Designing a minibinder against an MmcQ/YjbR family protein

How do you hold on to a surface that is oily in one place and negatively charged right next door? That is the problem posed by our target, an MmcQ/YjbR family DNA-binding protein from Caulobacteraceae. Its nonpolar side chains are best hidden from water, while its carboxylates give up water reluctantly unless offered another partner. Every structure and binding effect we discuss is predicted by computation, not measured at the bench.

Here is the target: MPVSPADARRLAAALPDVVDASSDRALNFQIDGKGFAWSWNERVHPKKPRVPRLDILAVRCPKDEKGPLQFANPEAFVQDPHYADYGAVVVRLDAIDEADLAELLAQGRESLLAAKRRPGGARTRRSPATR

And here is the starting binder, 94 residues long: SVKEAEKIFKKIKKVFKQLKRIYRRYRRRRRHHHNHQQRRQRRQIIRLFNKVIEKAEELQEDIKRHHPHDHHLQEVYKEAERIINEAKRLIRGL

Modelled complex:
């Protein structure tokens, strides 16, 4: 069964302390006021703003863990060069099963929490979704 | 083709190396904590190793069927078998 945006919101809400900051146009799952999963913003035209996709979700993921995940389920992941050297994976909701997305969201939440425990070192930049 | 088989094998090797790092990190953390997160991660690591095994076995079958006399790819076949056996051993240790 394809995962809908509503299914993604339900799975994120099941995680401890997660805030669903989504709008009708874009998913946004936060922990401690910081996003760990968000709607992928597609650059459709180089001279226009990116457009969020409700059906494609970016999720925080340690850089050295992206390769095995993408290798195991290549049809589910978008290979966006913008994310190549960034600690997130980009997943198509219609190509990942619910159990795998639940695990991915849980890992994304933990990745953000681990990064916040290292102040000044790990993450001081805006995510690719806003650039 | 021979070049395609080599590309696939290089990708399998790279992924297996990365997965072994994840495995070692998991094993170190497991000594200190036992919880639902660790059980979930254990299942994920097993699934990832099984995917490596699956792809390595597919590569071995391709070599056997389409390149049975290619000397270089016979060495790739042997290396793939070593990866398969190591992955199975690591799974048994989880």
């Amino acid at each position: 069964m394809p995962v809908s945006p509503a299914d993604a919101r339900r799975l994120a809400a099941a995680l401890p302390d997660v805030v669903d900051a989504s709008s009708d146009r874009a998913l946004n799952f936060q922990i401690d006021g910081k996003g760990f999963a968000w709607s992928w913003n597609e650059r459709v035209h180089p001279k226009k703003p990116r457009v969020p996709r409700l059906d494609i979700l970016a999720v925080r993921c340690p850089k050295d863990e992206k390769g095995p995940l993408q290798f195991a389920n290549p049809e589910a992941f978008v290979q966006d060069p913008h994310y190549a050297d960034y600690g997130a994976v980009v997943v198509r909701l219609d190509a990942i099963d619910e159990a795998d997305l639940a695990e991915l969201l849980a890992q994304g939440r933990e990745s953000l929490l681990a990064a916040k425990r290292r102040p000044g070192g790990a993450r001081t930049r805006r995510s690719p979704a806003t650039r | 083709s021979v070049k395609e088989a080599e590309k696939i094998f290089k990708k399998i090797k790279k992924v297996f190396k990365q997965l072994k790092r994840i495995y070692r990190r998991y094993r170190r953390r497991r000594r200190h904590h036992h919880n639902h997160q660790q059980r979930r991660q254990r299942r994920q690591i097993i699934r990832l190793f099984n995917k490596v095994i699956e792809k390595a076995e597919e590569l071995q079958e391709d070599i056997k069927r389409h390149h049975p006399h290619d000397h270089h790819l016979q060495e790739v076949y042997k290396e793939a078998e070593r990866i398969i056996n190591e992955a199975k051993r690591l799974i048994r240790g989880l």

The site is mostly helical. The target's P68, L69, F71 and A72 form the nonpolar patch, and its D64, E65, D100, E103 and E110 supply the charge. The binder lays two helices across them. On the first, K11, I12, V15, Q18 and I22 run along the patch, and R25 pairs with the target's D64 and E65. On the second, L48, K51, V52 and K55 meet the patch, while Q37, R40 and R47 face the remaining acids.

We compare each design with the best one so far, which we call the reference. Mutations are always in the binder.

1. We begin with I22V, which probably improves binding, according to the prediction. On the first helix, isoleucine rests against the target's E65 and P68, whereas the shorter valine meets D64 and E65. The binder's L19 now reaches P68, although its R47 loses a salt bridge to D100. Perhaps trimming one carbon lets the helix settle more comfortably. This design becomes the reference.

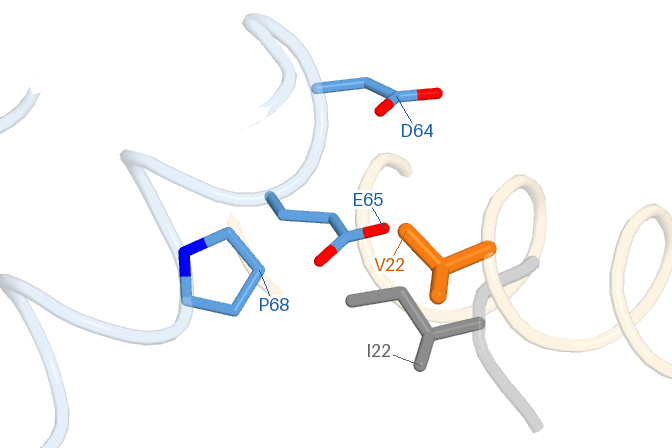
I22V beside target residues D64, E65 and P68, with the old side chain in gray, the new one in orange and the target's residues in blue. Dashes in these pictures mark polar contacts in a single prediction; the discussion ignores those that don't recur across predictions.

2. Modelling H67F against the target places it about level with the reference. This position lies in a binder loop, where neither histidine nor phenylalanine keeps hold of the target, so the greasier ring presumably has nothing to cover. The binder's K51 loses touch with the target's F71 at no evident cost. We keep H67.

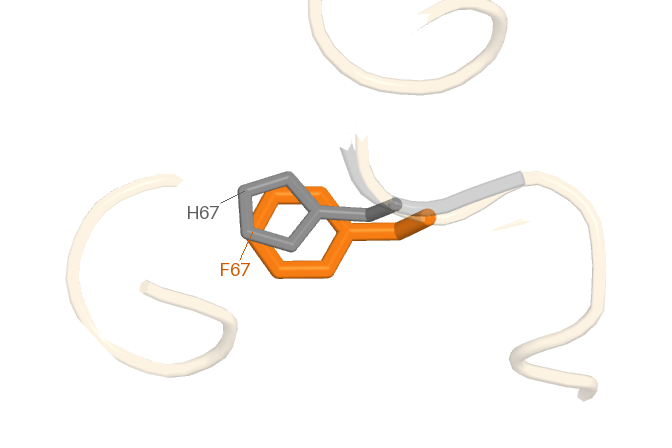
H67F, with no target residue near enough to draw.

3. Next come Q37P and Q41K together, and the predicted verdict is greatly improved binding. Both sit on the second helix. Proline leans on the target's E110, as glutamine does. At 41, a glutamine that only grazes the target's E65 becomes a lysine that forms a salt bridge with it and a hydrogen bond to Q107. The binder also gains a bridge from R40 to E110 and a hydrogen bond from Q44 to Q107. A positive charge among acids is the tempting explanation, but we cannot divide the credit. Both mutations enter the reference.

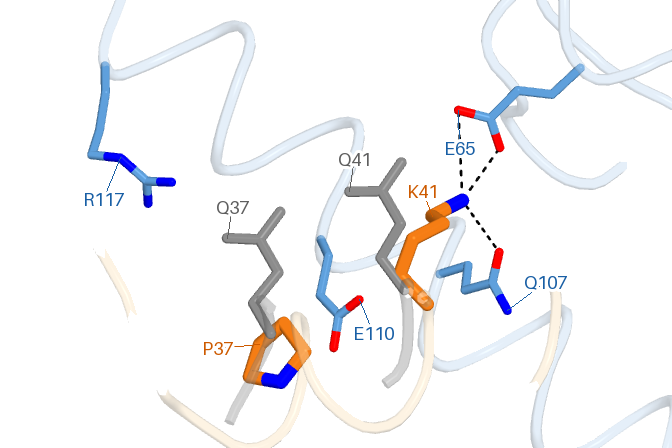
Q37P and Q41K with target residues E65, Q107, E110 and R117.

4. The binder bearing V15A is predicted to underperform the reference. From the first helix, valine spans the target's P68 and F71; alanine reaches only F71. The binder's K11 and K51 also leave that ring, and its R40 loses the bridge to E110. Removing two methyl groups likely leaves the nonpolar patch underfilled. Valine stays.

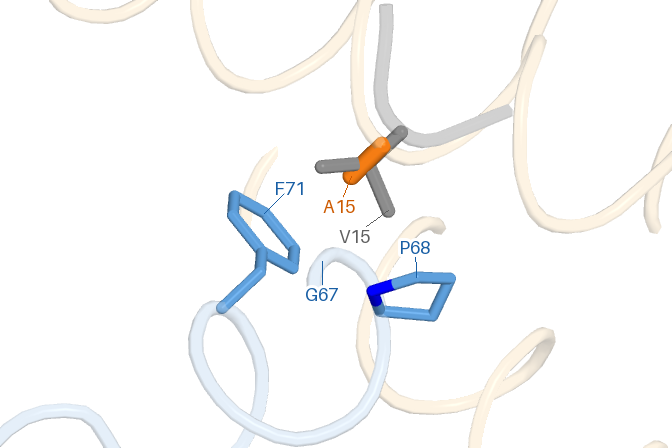
V15A with target residues G67, P68 and F71.

5. Combining V15N with Q44E is expected to impair binding severely. Asparagine, like alanine, keeps the target's F71 but loses P68. On the second helix, glutamate still touches the target's Q107, without the hydrogen bond. We can suspect both a polar amide on an oily patch and an added negative charge near acids, without knowing their shares. We take neither mutation.

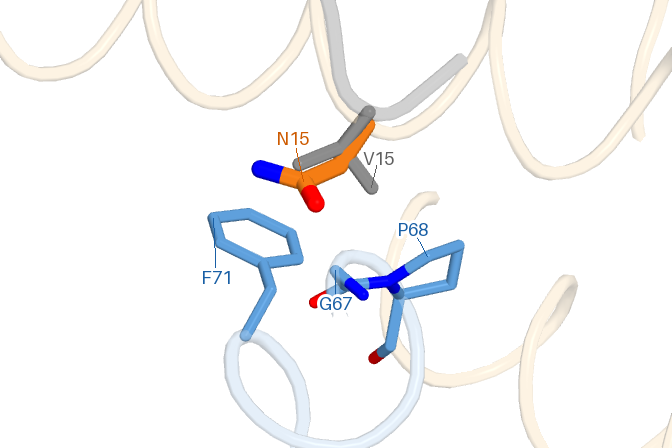
V15N with target residues G67, P68 and F71.

6. For I8F, the calculation puts the design roughly even with the reference. Isoleucine, early in the first helix, has no lasting contact, and phenylalanine merely brushes the target's F71. The position seems too remote for a larger side chain to bury much surface, and I8 remains.

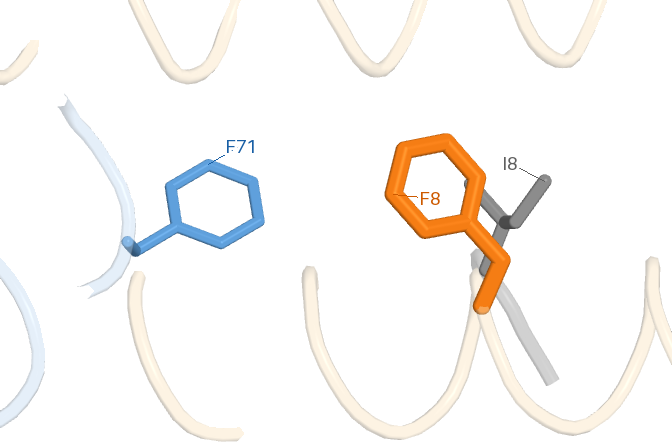
I8F with target residue F71.

7. With K11R and R47V, the computed verdict is weaker binding. Arginine at 11 lies against the target's F71 just as lysine does. On the second helix, however, the reference's R47 forms a salt bridge with the target's E103, and valine makes no stable contact at all. The bridge from binder R40 to E110 goes too. Lost charge pairing is a plausible cause, though K11R may contribute. The reference stands.

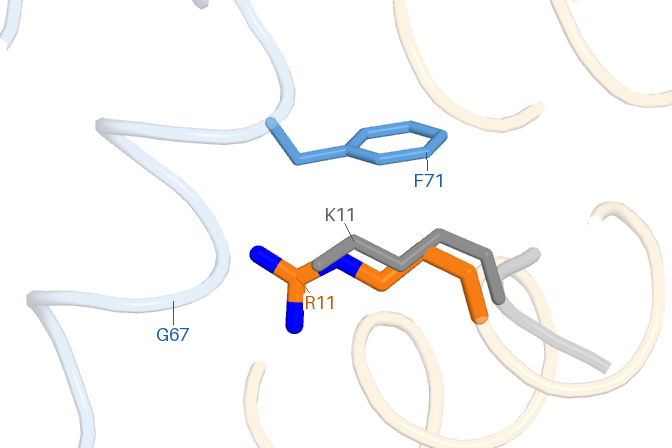
K11R with target residues G67 and F71.

8. A binder carrying Q18D and R21K performs much like the reference in the prediction. On the first helix, aspartate keeps the contact with the target's P68 and adds one with D64, while either residue at 21 only skims D64. The extra contact brings two acids together, which may be why it buys nothing. We leave both mutations behind.

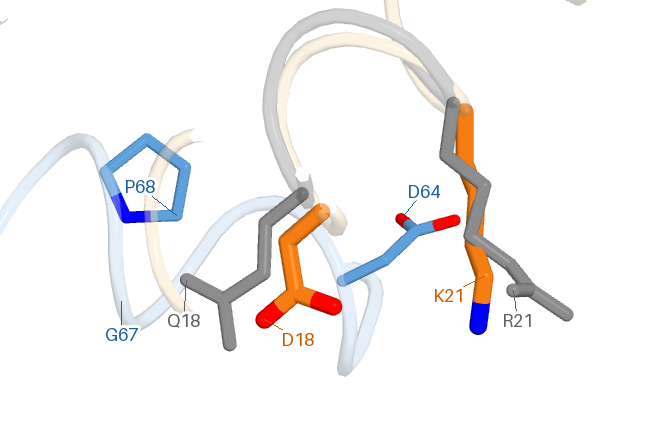
Q18D and R21K with target residues D64, G67 and P68.

9. K11R, now paired with R40N, is predicted to impair binding. Position 11 again stays on the target's F71. On the second helix, R40 stretches along the target's E103 and A106 and pairs with E110, whereas asparagine scarcely reaches E103. The binder's P37 also comes away from E110. Arginine's length and charge both appear useful, although this pair does not isolate them. We keep neither change.

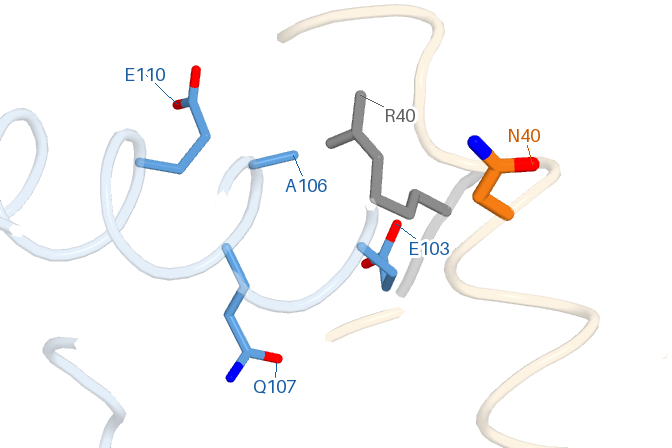
R40N with target residues E103, A106, Q107 and E110.

10. Modelling P37K with R47H places the design below the reference. The new lysine forms a salt bridge with the target's E110, but the binder's R40 loses its own bridge to that acid. Meanwhile histidine, shorter than arginine and mostly uncharged, gives up the pairing with the target's E103. The new bridge apparently fails to offset the losses, so P37 and R47 remain.

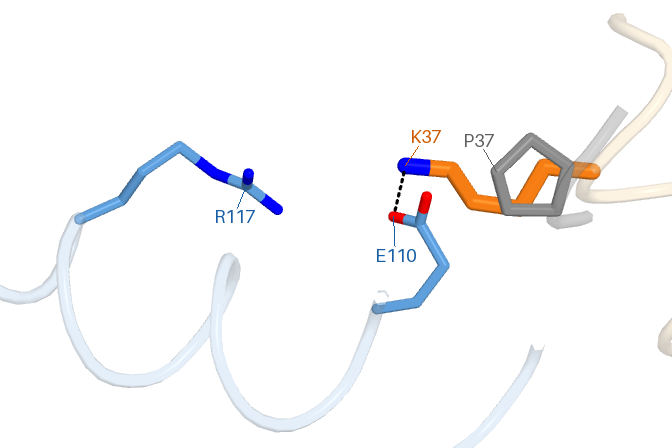
P37K with target residues E110 and R117.

11. For I12F plus L48F, the predicted verdict is much worse binding. Position 12 still meets the target's F71, and position 48 keeps P68 and L69 while adding A72. The binder's V15 gains the target's G67, and its K11 loses F71. These contacts do not explain so large a drop. Rigid rings may fit poorly where the two helices close over the patch, but that is a guess. We discard the pair.

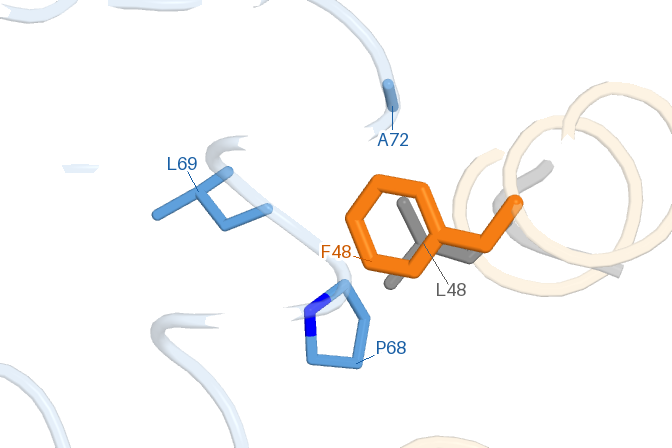
L48F with target residues P68, L69 and A72.

12. The binder with L19P and Q44K is computed to fall far short of the reference. There, L19 rests on the target's P68 and Q44 hydrogen-bonds to Q107. The variant cannot be placed reliably on the target, so we have no new contacts to read. Proline lacks the backbone hydrogen needed in the middle of a helix, making L19P a natural suspect without clearing Q44K. Neither goes forward.

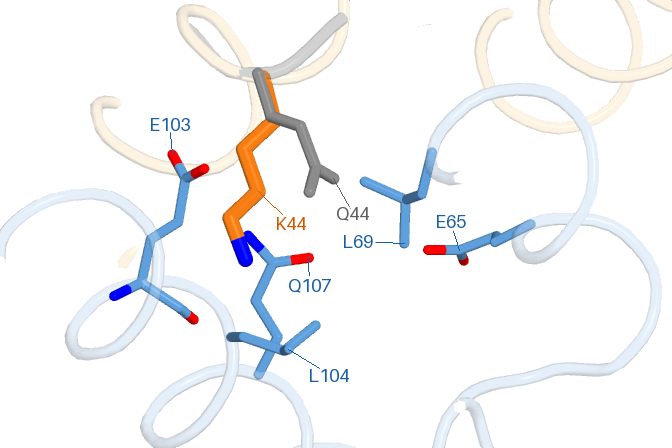
Q44K, laid onto the earlier design's pose, with target residues E65, L69, E103, L104 and Q107.

13. R40N together with Q44F is expected to weaken binding sharply. Asparagine again surrenders the target's A106 and E110 and hardly meets E103. Phenylalanine trades the hydrogen bond to Q107 for contact with the target's L69 and E103. Elsewhere in the binder, R43 gains a bridge to E103, but L48 loses L69. The ring may be crowding out its neighbour, compounding the loss of arginine. We stay with the reference.

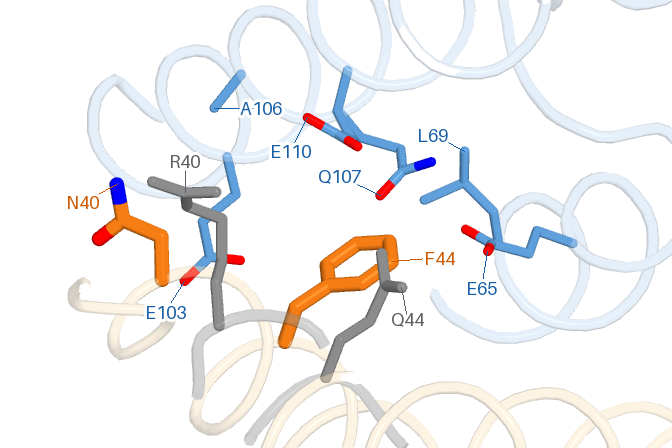
Q44F and R40N with target residues E65, L69, E103, A106, Q107 and E110.

14. The calculation ranks V15A with I63V beneath the reference. Alanine once more holds the target's F71 and lets go of P68. Position 63, on the second helix, has no persistent contact as either residue. Since V15A alone gives a similar setback, it is probably sufficient to explain this one. Both mutations are dropped.

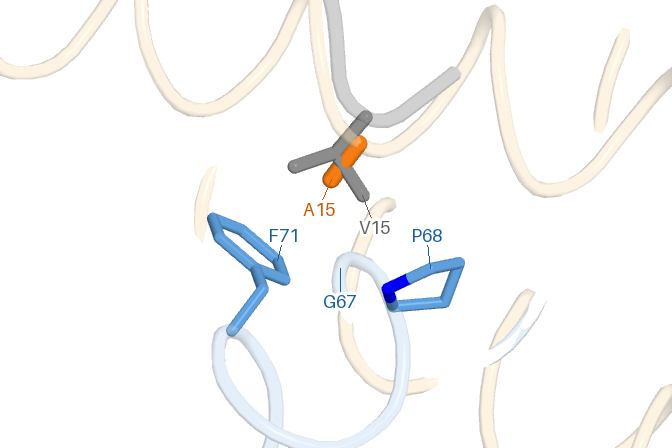
V15A with target residues G67, P68 and F71.

15. With R27K, the computed verdict is essentially steady binding. Neither side chain engages the target from this spot on the first helix, and the positive charge is preserved, so the interface presumably notices little. We retain R27.

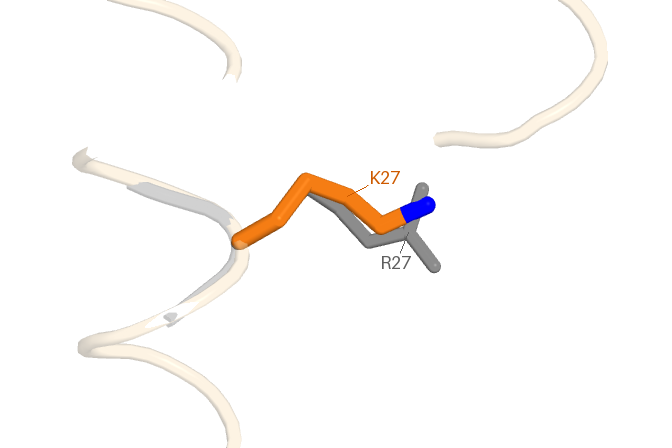
R27K, with no target residue close enough to show.

16. The design bearing L19M and K51R trails the reference in predicted binding. Methionine sits on the target's P68, as leucine does. On the second helix, lysine touches the target's F71 and A72; arginine keeps A72 and hydrogen-bonds to its backbone, but leaves F71. The cost could lie in that exchange or in methionine's greater flexibility. A new hydrogen bond is no guarantee of progress, and we adopt neither mutation.

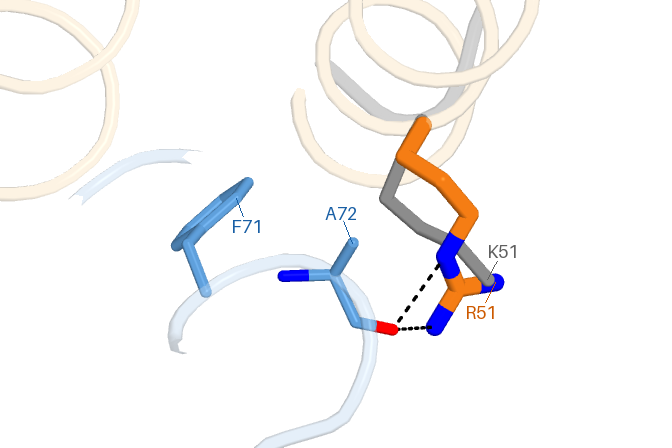
K51R with target residues F71 and A72.

17. R25N probably makes little difference to binding, the prediction says. Arginine on the first helix forms salt bridges with the target's D64 and E65, while asparagine just grazes D64. The bridge from binder R40 to E110 disappears as well. From contacts alone you would expect a penalty. Perhaps these bridges are exposed enough that water replaces them cheaply, which cautions us against blaming earlier setbacks on the E110 bridge alone. R25 stays.

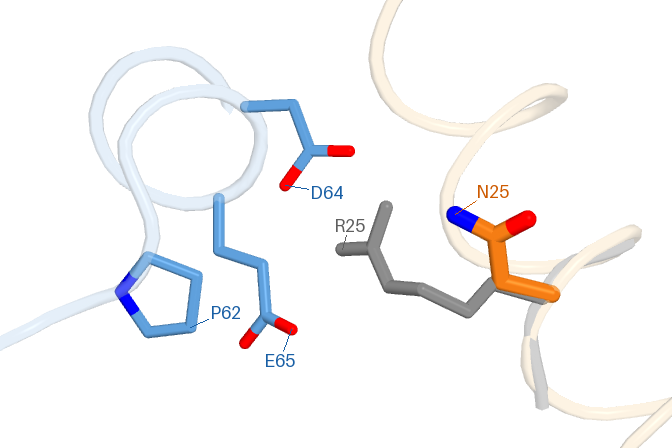
R25N with target residues P62, D64 and E65.

18. Modelling K41A with L48Y puts the design far below the reference. Alanine loses both the salt bridge to the target's E65 and the hydrogen bond to Q107. Tyrosine, like phenylalanine before it, adds the target's A72 to P68 and L69. The binder's I12 also leaves F71, and its P37 and R40 lose their hold on E110. A missing polar anchor and an oversized ring could each unsettle the fit. We keep K41 and L48.

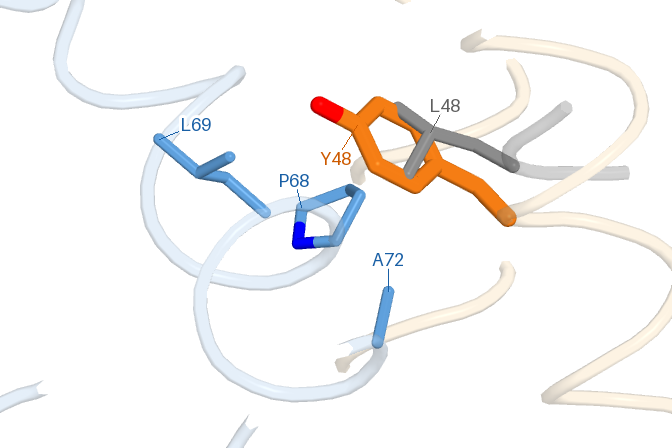
L48Y with target residues P68, L69 and A72.

19. For Q44L and V52F, the predicted verdict is improved binding. Leucine stays against the target's Q107, though it cannot make the hydrogen bond. Further along the second helix, valine hardly reaches the target's F71, whereas phenylalanine settles against it. The binder's K55 gains A72, while its K51 leaves F71 and its R40 loses the E110 bridge. Burying more nonpolar surface plausibly outweighs these losses, although neither mutation is tested alone. Both join the reference.

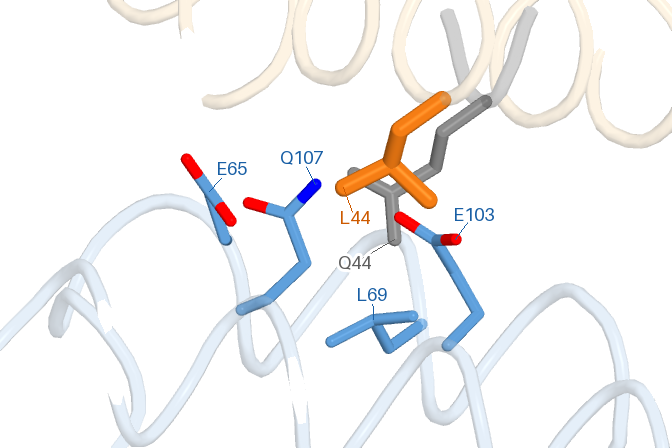
Q44L with target residues E65, L69, E103 and Q107.

That brings us to the best design overall, which carries I22V, Q37P, Q41K, Q44L and V52F. It is predicted to bind far better than the starting design, and its interface is modelled with confidence.

Here is its sequence: SVKEAEKIFKKIKKVFKQLKRVYRRYRRRRRHHHNHPQRRKRRLIIRLFNKFIEKAEELQEDIKRHHPHDHHLQEVYKEAERIINEAKRLIRGL

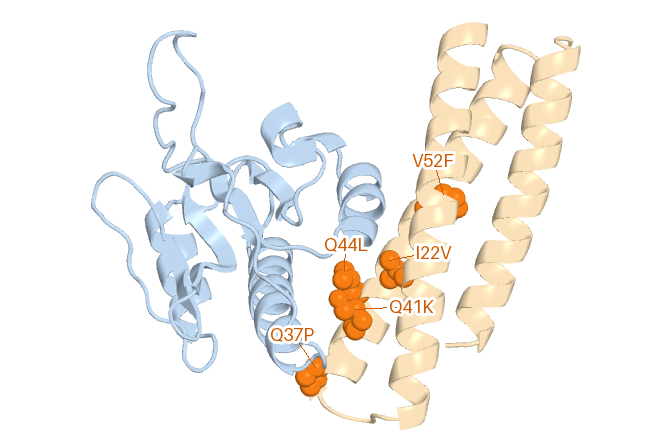
The whole final complex, with the target in pale blue, the binder in pale orange and the side chains that differ from the start as orange spheres.

So what does this target want from a binder? Over its P68, L69, F71 and A72, the predictions favor nonpolar side chains of well-matched size. In the binder, that means valine at 15, supported by I12, L19 and L48, with valine preferred to isoleucine at 22 on the patch's edge. Phenylalanine at 52, against the target's F71, and leucine at 44, against its Q107, are favored as a pair.

Toward the acids, the predictions favor long, positive side chains on the binder's second helix. K41, which arrives with P37, links the target's E65 and Q107. In the final design, binder R40 pairs with E103 and binder R47 with D100. These arginines change partners between designs, but every design replacing either fares worse, always alongside another mutation. The bridges made by binder R25 appear dispensable, and the changes tried at 8, 18, 21, 27 and 67 matter little.

The predictions argue most directly against shrinking the binder's V15. With the caution due to paired mutations, they also discourage a polar residue there, aromatic rings at 48, proline in the middle of the first helix, and short neutral residues at 40, 41 or 47. They favor a binder that covers the oily patch without crowding it and reaches the neighbouring acids with positive charge.